Scientist: The target is a DUF4397 domain-containing protein from Micromonospora.

Target sequence: MPTITVRRALDAGGLLRRIKVEIDGQVVARLKRGAVQSVDVAPGRHKVRAHLDWQSSAPVEVYLAGTETIALEAAIAERSMASTATFLRPESGLDLQVV

Starting minibinder sequence: DELTERGSVRAEYWRASQAIQKGLPVPEDIPEHPEDEEAREEFLRLGEVAVEQILEVNRRLYRAARSPAVKRELIRVARDFLEDARELREEILQ

Predicted starting complex, target first:
């Protein structure tokens, strides 16, 4: 079966917090700093998101076949996006990337 | 309006929380060896300082917020935060 491995970086911004990772809308992991968890998934397309409080990462879509393994890393973002008062929207605090 | 307030509160909470945590000299990793008792205790102490400071930010935002929906979000965030902190403390203390 294909596998998605999710891990959380040693970020500085969530010492006693867990990042929730969703695959296809279902929470599959709650990751403390440095944690790693592997999830077996059906072959095909999957959408992965990281979540903390009301912050969400951009979704990452992955395509897996056979016994493929793909790894994603979630982190509390270290850099803020440039934002202006004219947009008045919350900044994303979470990164999610294929590694 | 409510959308503007929600965005401002979320951004202010997040920025303040990040500033607090980055300002503390917390070890990058949780000490796992039993012989690291002092390091484990320091990690927990610094974590507790972070928790207290972040919850104070949450309380200030709660008192200032006008929208009931924004107030409810702040309560939920505080509750989730305390639950995470409690669970991780217990995990570290074994």

The structures and binding effects discussed here, however plausible, are predictions rather than measurements.

What happens with R10P and W14Y together, in the binder's first helix?

Colleague: Predicted binding is greatly reduced. In the starting design, our template, Arg10 rests against the target's Trp54 and Pro90, and Trp14 against its Leu52, Gln55, Ile76 and Gly93. The variant has no reliable bound position. Proline may disrupt the helix, and tyrosine offers less surface than tryptophan, but their effects can't be separated.

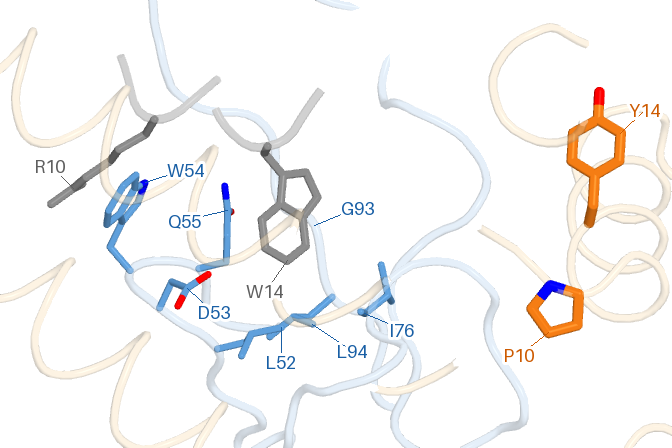
Binder swaps W14Y and R10P, overlaid on the earlier pose, with old side chains gray, new ones orange, and target residues including Leu52, Trp54, Gln55 and Ile76 blue. Each close-up shows one of several predicted models, with close polar atoms joined by dashes; the description keeps to bonds found in a majority of the models.

Scientist: How about F43P in the third helix with D84E in the fourth?

Colleague: That variant is far less likely to bind, by the model. The template's Phe43 touches target Leu15, while its Asp84 forms a salt bridge with target Arg17 and a hydrogen bond to the backbone of target Arg18. After the swaps, the binder can't be placed with confidence. Proline could distort the helix, and glutamate, though still acidic, may be too long for that arrangement.

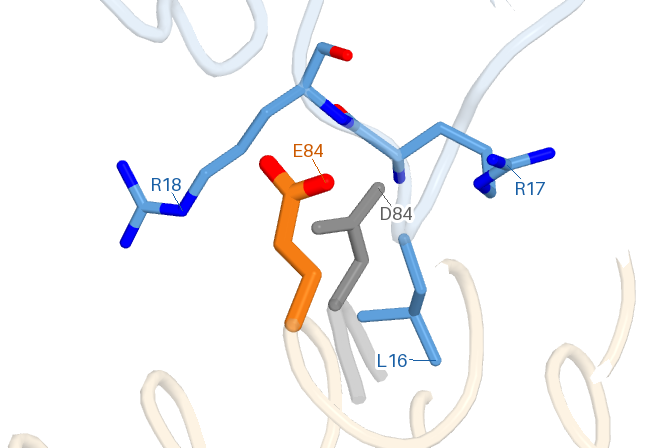
Binder swap D84E, overlaid on the earlier pose, with target Leu16, Arg17 and Arg18.

Scientist: What does I30P do in the second helix?

Colleague: Computed binding goes up, and this becomes the template. Binder Ile30 only grazes target Lys32, and proline makes no lasting contact, but the binder shifts. Its Trp14 gains contact with target Trp54 and a hydrogen bond to the Ser80 backbone, and its Gln21 bonds to the backbone of target Leu16. Hydrogen bonds to target Gly13 and contact with target Gly93 are lost. The benefit seems indirect, perhaps coming from the new seating.

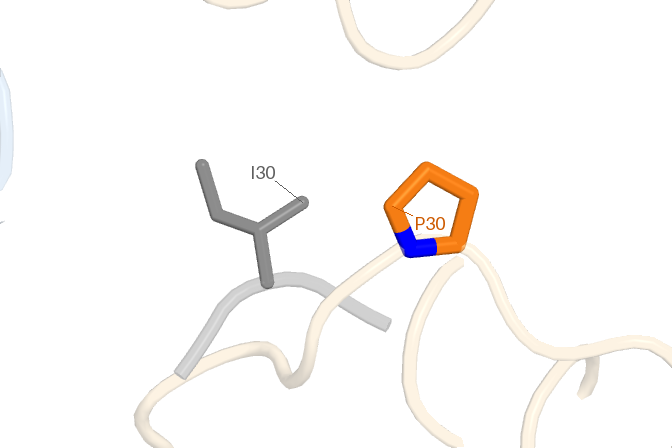
Binder swap I30P, with the old binder overlaid on the new pose.

Scientist: And D84Q alone?

Colleague: Predicted affinity decreases sharply. In this template, Asp84 pairs with the target's Arg17, Lys20 and Arg30 while bonding to its Arg18 backbone. With glutamine, no dependable complex emerges. A short, negative side chain apparently suits this positive cluster, and glutamine is both longer and neutral.

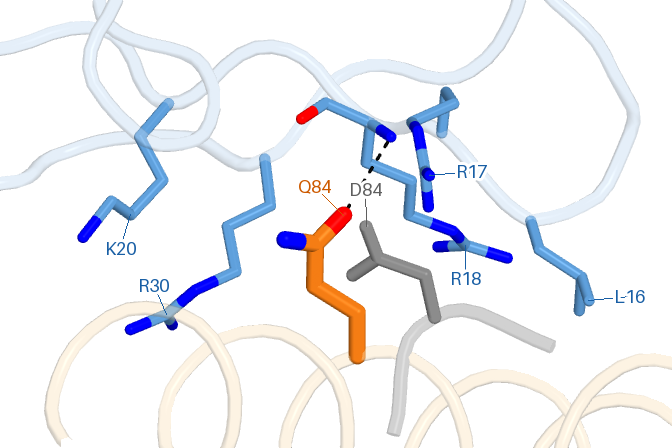
Binder swap D84Q with target Leu16, Arg17, Arg18, Lys20 and Arg30.

Scientist: What about V26K, in the loop after the first helix, plus E83R in the fourth helix?

Colleague: Predicted binding is improved, so both swaps enter the template. Binder Lys26 lies against target Leu15 as valine does, plausibly using its hydrocarbon stem. Binder Arg83 still touches target Arg30, but a salt bridge gives way to neighboring positive charges. Binder Asp84 also loses its bridge to target Lys20. These contacts don't explain the gain, and neither swap can take sole credit.

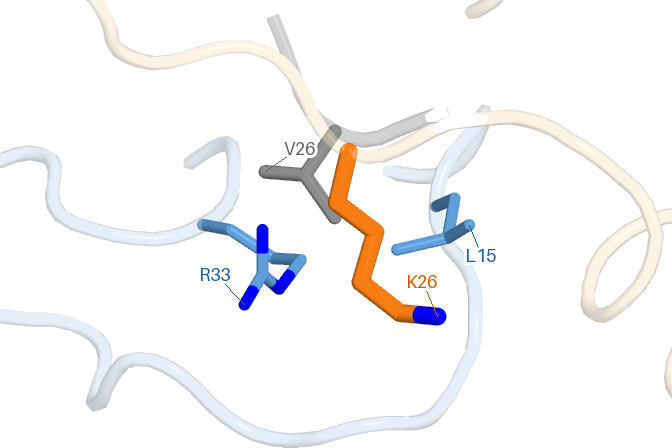
Binder swap V26K with target Leu15 and Arg33.

Scientist: How does E87W fare, farther along the fourth helix?

Colleague: Computed binding goes down. Binder Glu87 forms salt bridges with target Arg18 and Arg30, whereas tryptophan just leans on Arg18. The binder's Arg83 and Asp84 also lose their interactions with Arg30, although its Leu24 picks up target Leu15. Extra bulk seems a poor substitute for charge pairing here, and the template keeps its glutamate.

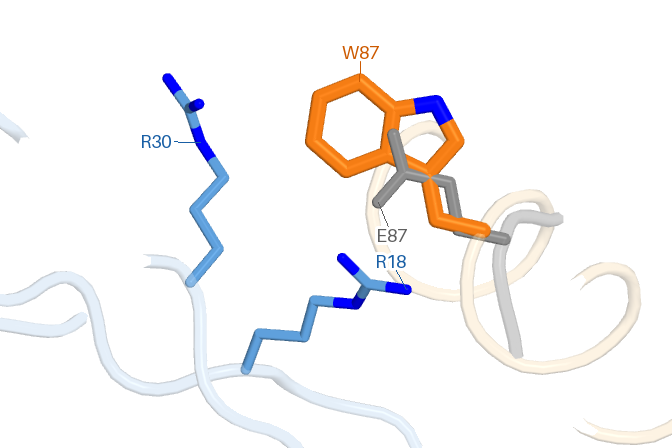
Binder swap E87W with target Arg18 and Arg30.

Scientist: And F81Y with E87Q, both in that helix?

Colleague: Predicted affinity decreases steeply. Like phenylalanine, binder Tyr81 sits against target Leu16 and Arg17. Binder Gln87 touches and hydrogen-bonds to target Arg18, but the salt bridges at that position are gone, as is the bond from binder Gln18 to the backbone of target Gly14. The missing charge probably hurts, and tyrosine's hydroxyl may be awkward to accommodate, though their shares are unknown.

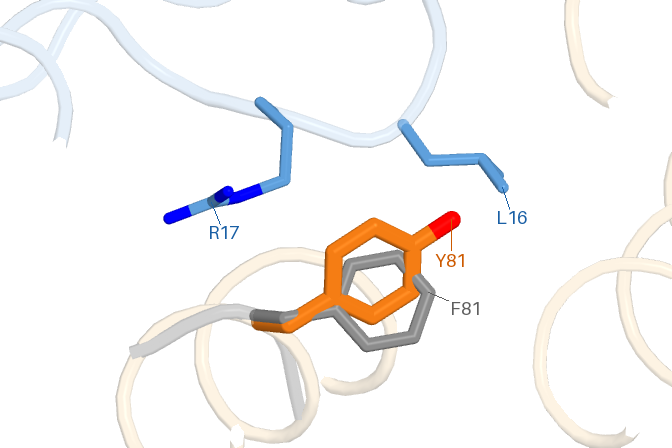
Binder swap F81Y with target Leu16 and Arg17.

Scientist: What comes of pairing I54M, in the third helix, with D84N?

Colleague: By the model, this variant is much less likely to bind. The template's Ile54 merely brushes target Leu16, while its Asp84 engages target Arg17, Arg18 and Arg30. The variant's placement is too uncertain to assign contacts. Asparagine is about the size of aspartate but uncharged, which suggests charge matters, although the methionine could contribute too.

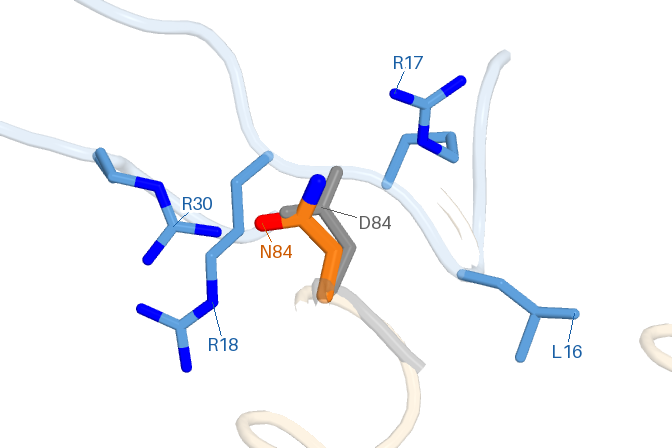
Binder swap D84N, overlaid on the earlier pose, with target Leu16, Arg17, Arg18 and Arg30.

Scientist: What about E91N, near the binder's C-terminus?

Colleague: Predicted binding is reduced. Binder Glu91 makes salt bridges to target Arg18 and Lys32, and asparagine hardly reaches either. Being shorter and neutral, it presumably gives up both reach and electrostatic attraction.

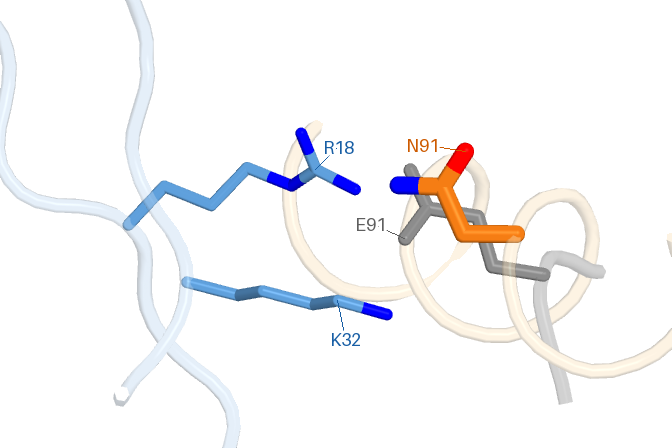
Binder swap E91N with target Arg18 and Lys32.

Scientist: Suppose Q21L, in the first helix, comes with K26A in the loop?

Colleague: Computed binding goes down a long way. Binder Gln21 touches target Gly14 and Leu16 and hydrogen-bonds to the target backbone at Leu15 and Leu16. Leucine keeps only the Leu16 contact, and binder Ala26 lets go of Leu15. The binder's Gln18, Lys22 and Leu24 lose contacts too, while its Glu28 and Asp80 gain salt bridges. A looser fit along the target loop around Leu15 may be responsible, but I can't pin that on either swap.

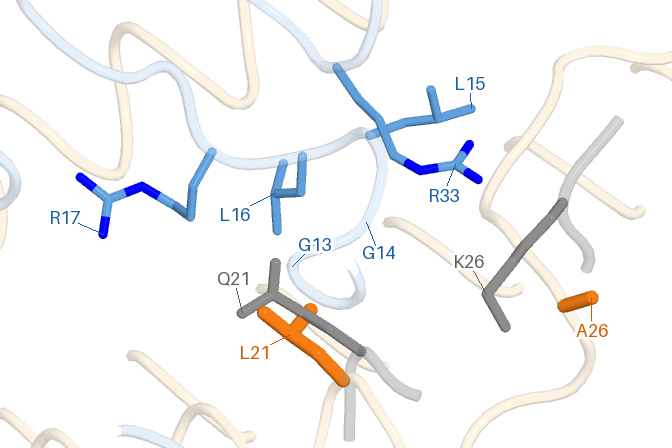
Binder swaps Q21L and K26A with target Gly13 through Arg17 and Arg33.

Scientist: What does K22S do in the first helix?

Colleague: Predicted binding is essentially unchanged, and the template stays. Binder Lys22 rests on target Met81, while serine has no persistent partner, so that contact appears dispensable.

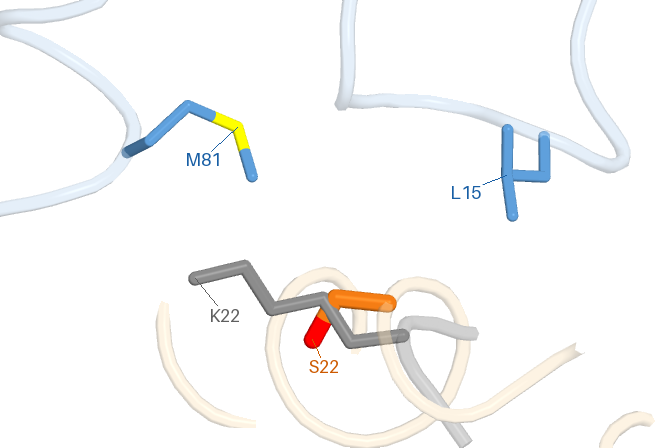
Binder swap K22S with target Leu15 and Met81.

Scientist: And Q21L combined with D84M?

Colleague: Predicted affinity decreases greatly. The template holds the target backbone from Leu15 to Arg18 through its Gln21 and Asp84, but the variant finds no convincing binding position. Neither new side chain can reproduce those hydrogen bonds, and methionine can't form salt bridges with target Arg17 and Arg30. Losing the aspartate might be enough, judging from D84Q, though this pair doesn't isolate it.

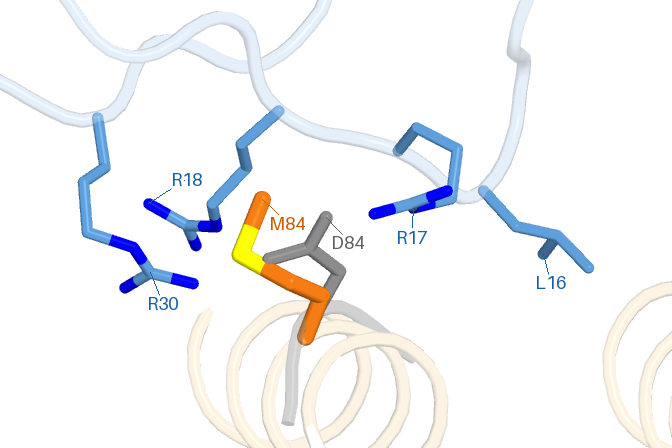
Binder swap D84M, overlaid on the earlier pose, with target Leu16, Arg17, Arg18 and Arg30.

Scientist: How about E2L, at the start of the first helix?

Colleague: Computed binding stays about level, so the swap isn't kept. Binder Glu2 has no regular contact with the target, whereas leucine reaches its Phe87 and Leu88. Binder Asp84 regains target Lys20, but binder Trp14 loses target Ile76, and binder Lys22 loses target Met81. The gains and losses may cancel.

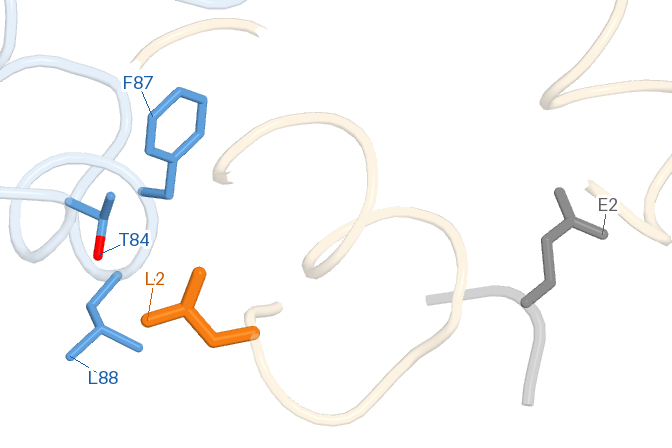
Binder swap E2L, with the old binder overlaid on the new pose, beside target Thr84, Phe87 and Leu88.

Scientist: What happens when W14I accompanies E91Q?

Colleague: The variant is less likely to bind, by the model. Binder Trp14 meets target Leu52, Gln55 and Ile76 and bonds to the Ser80 backbone. Isoleucine touches target Trp54, Gln55 and Thr86 instead, without that bond. Binder Gln91 replaces the salt bridges to target Arg18 and Lys32 with hydrogen bonds, and binder Gln18 trades target Gly14 for Gln55 and Ser80. Losing the large ring, the charge, or both could account for the drop.

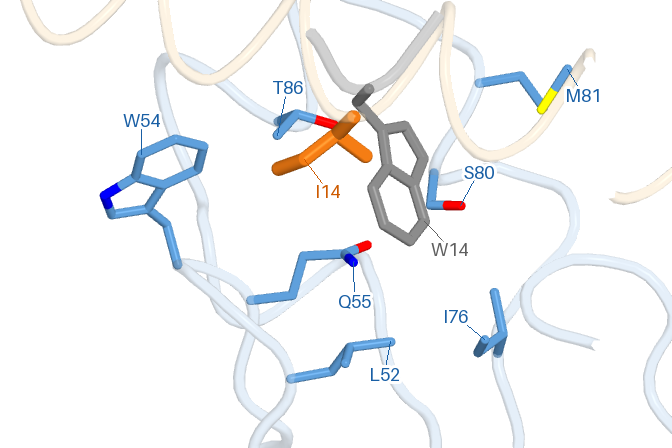
Binder swap W14I with target residues including Leu52, Trp54, Gln55, Ile76, Ser80 and Thr86.

Scientist: And Q21M by itself?

Colleague: Predicted binding is about unchanged, and the template retains glutamine. Methionine gives up the hydrogen bonds to the target backbone, yet keeps contact with target Gly14 and Leu16 and adds Arg17. Binder Lys22 slips off target Met81. So those bonds don't seem essential, perhaps because a long, flexible side chain can compensate by fitting closely against the loop.

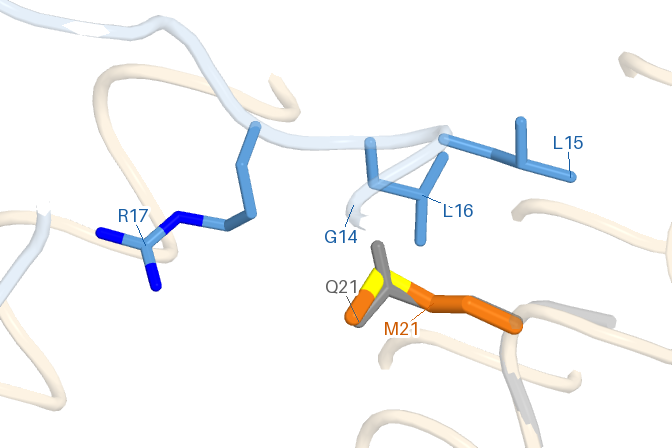
Binder swap Q21M with target Gly14, Leu15, Leu16 and Arg17.

Scientist: What about P30I and P31L, in the second helix?

Colleague: Predicted affinity increases, making this the template. Neither proline has a stable target contact, nor does the restored Ile30, but binder Leu31 now lies against target Lys32. Nearby, binder Pro27 meets target Leu15, and binder Glu28 touches target Leu10 and forms a salt bridge with Arg33. The binder's Lys22 and Lys26 lose their contacts. Removing adjacent prolines may let this segment settle against the target. Since I30P helps when Pro31 is present, the preference at position 30 may depend on its neighbor, but these two swaps aren't separated here.

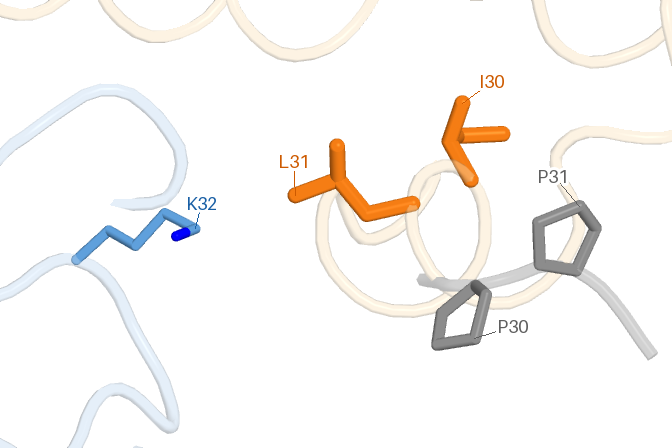
Binder swaps P31L and P30I, with the old binder overlaid on the new pose, beside target Lys32.

Scientist: Which design ranks highest overall?

Colleague: That one, which differs from the start by V26K, P31L and E83R. Its predicted binding is greatly improved over the start, and its interface is modelled with confidence.

Its sequence: DELTERGSVRAEYWRASQAIQKGLPKPEDILEHPEDEEAREEFLRLGEVAVEQILEVNRRLYRAARSPAVKRELIRVARDFLRDARELREEILQ

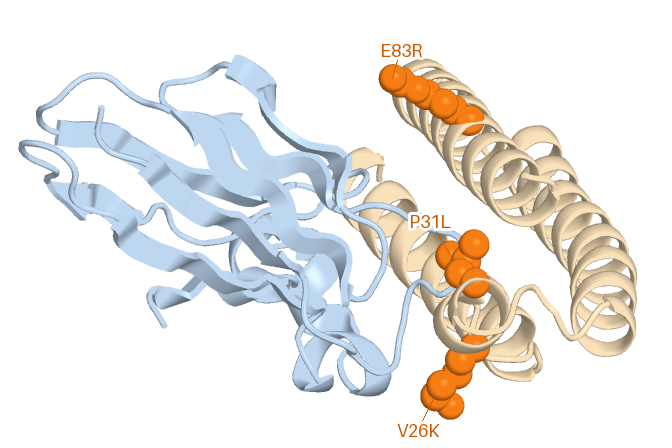
The whole final complex, with the target pale blue, the binder pale orange, and side chains that differ from the start as orange spheres.

Scientist: So what does this target want from a binder?

Colleague: The predictions favor a row of acidic side chains on the binder's fourth helix, facing the target's Arg17, Arg18, Arg30 and Lys32. The strongest preference is for aspartate at binder position 84, with glutamates at 87 and 91 also supported by single swaps. Beside them, binder Phe81 and Leu88 cover target Leu16.

On the first helix, the favored design has Arg10 and a large aromatic, Trp14, against the target patch around Trp54 and Phe87, though the evidence comes from paired swaps. Binder position 21 accepts a long, unbranched glutamine or methionine against target Gly14 and Leu16, while positions 2 and 22 tolerate the swaps tried. The predictions also favor Leu31 alongside Ile30, and Lys26 alongside Arg83, each as a pair.

They argue against neutralizing those three acids or trading them for hydrophobic bulk. More tentatively, they disfavor shrinking binder Trp14, combining Q21L with K26A, and putting proline within the first or third helix.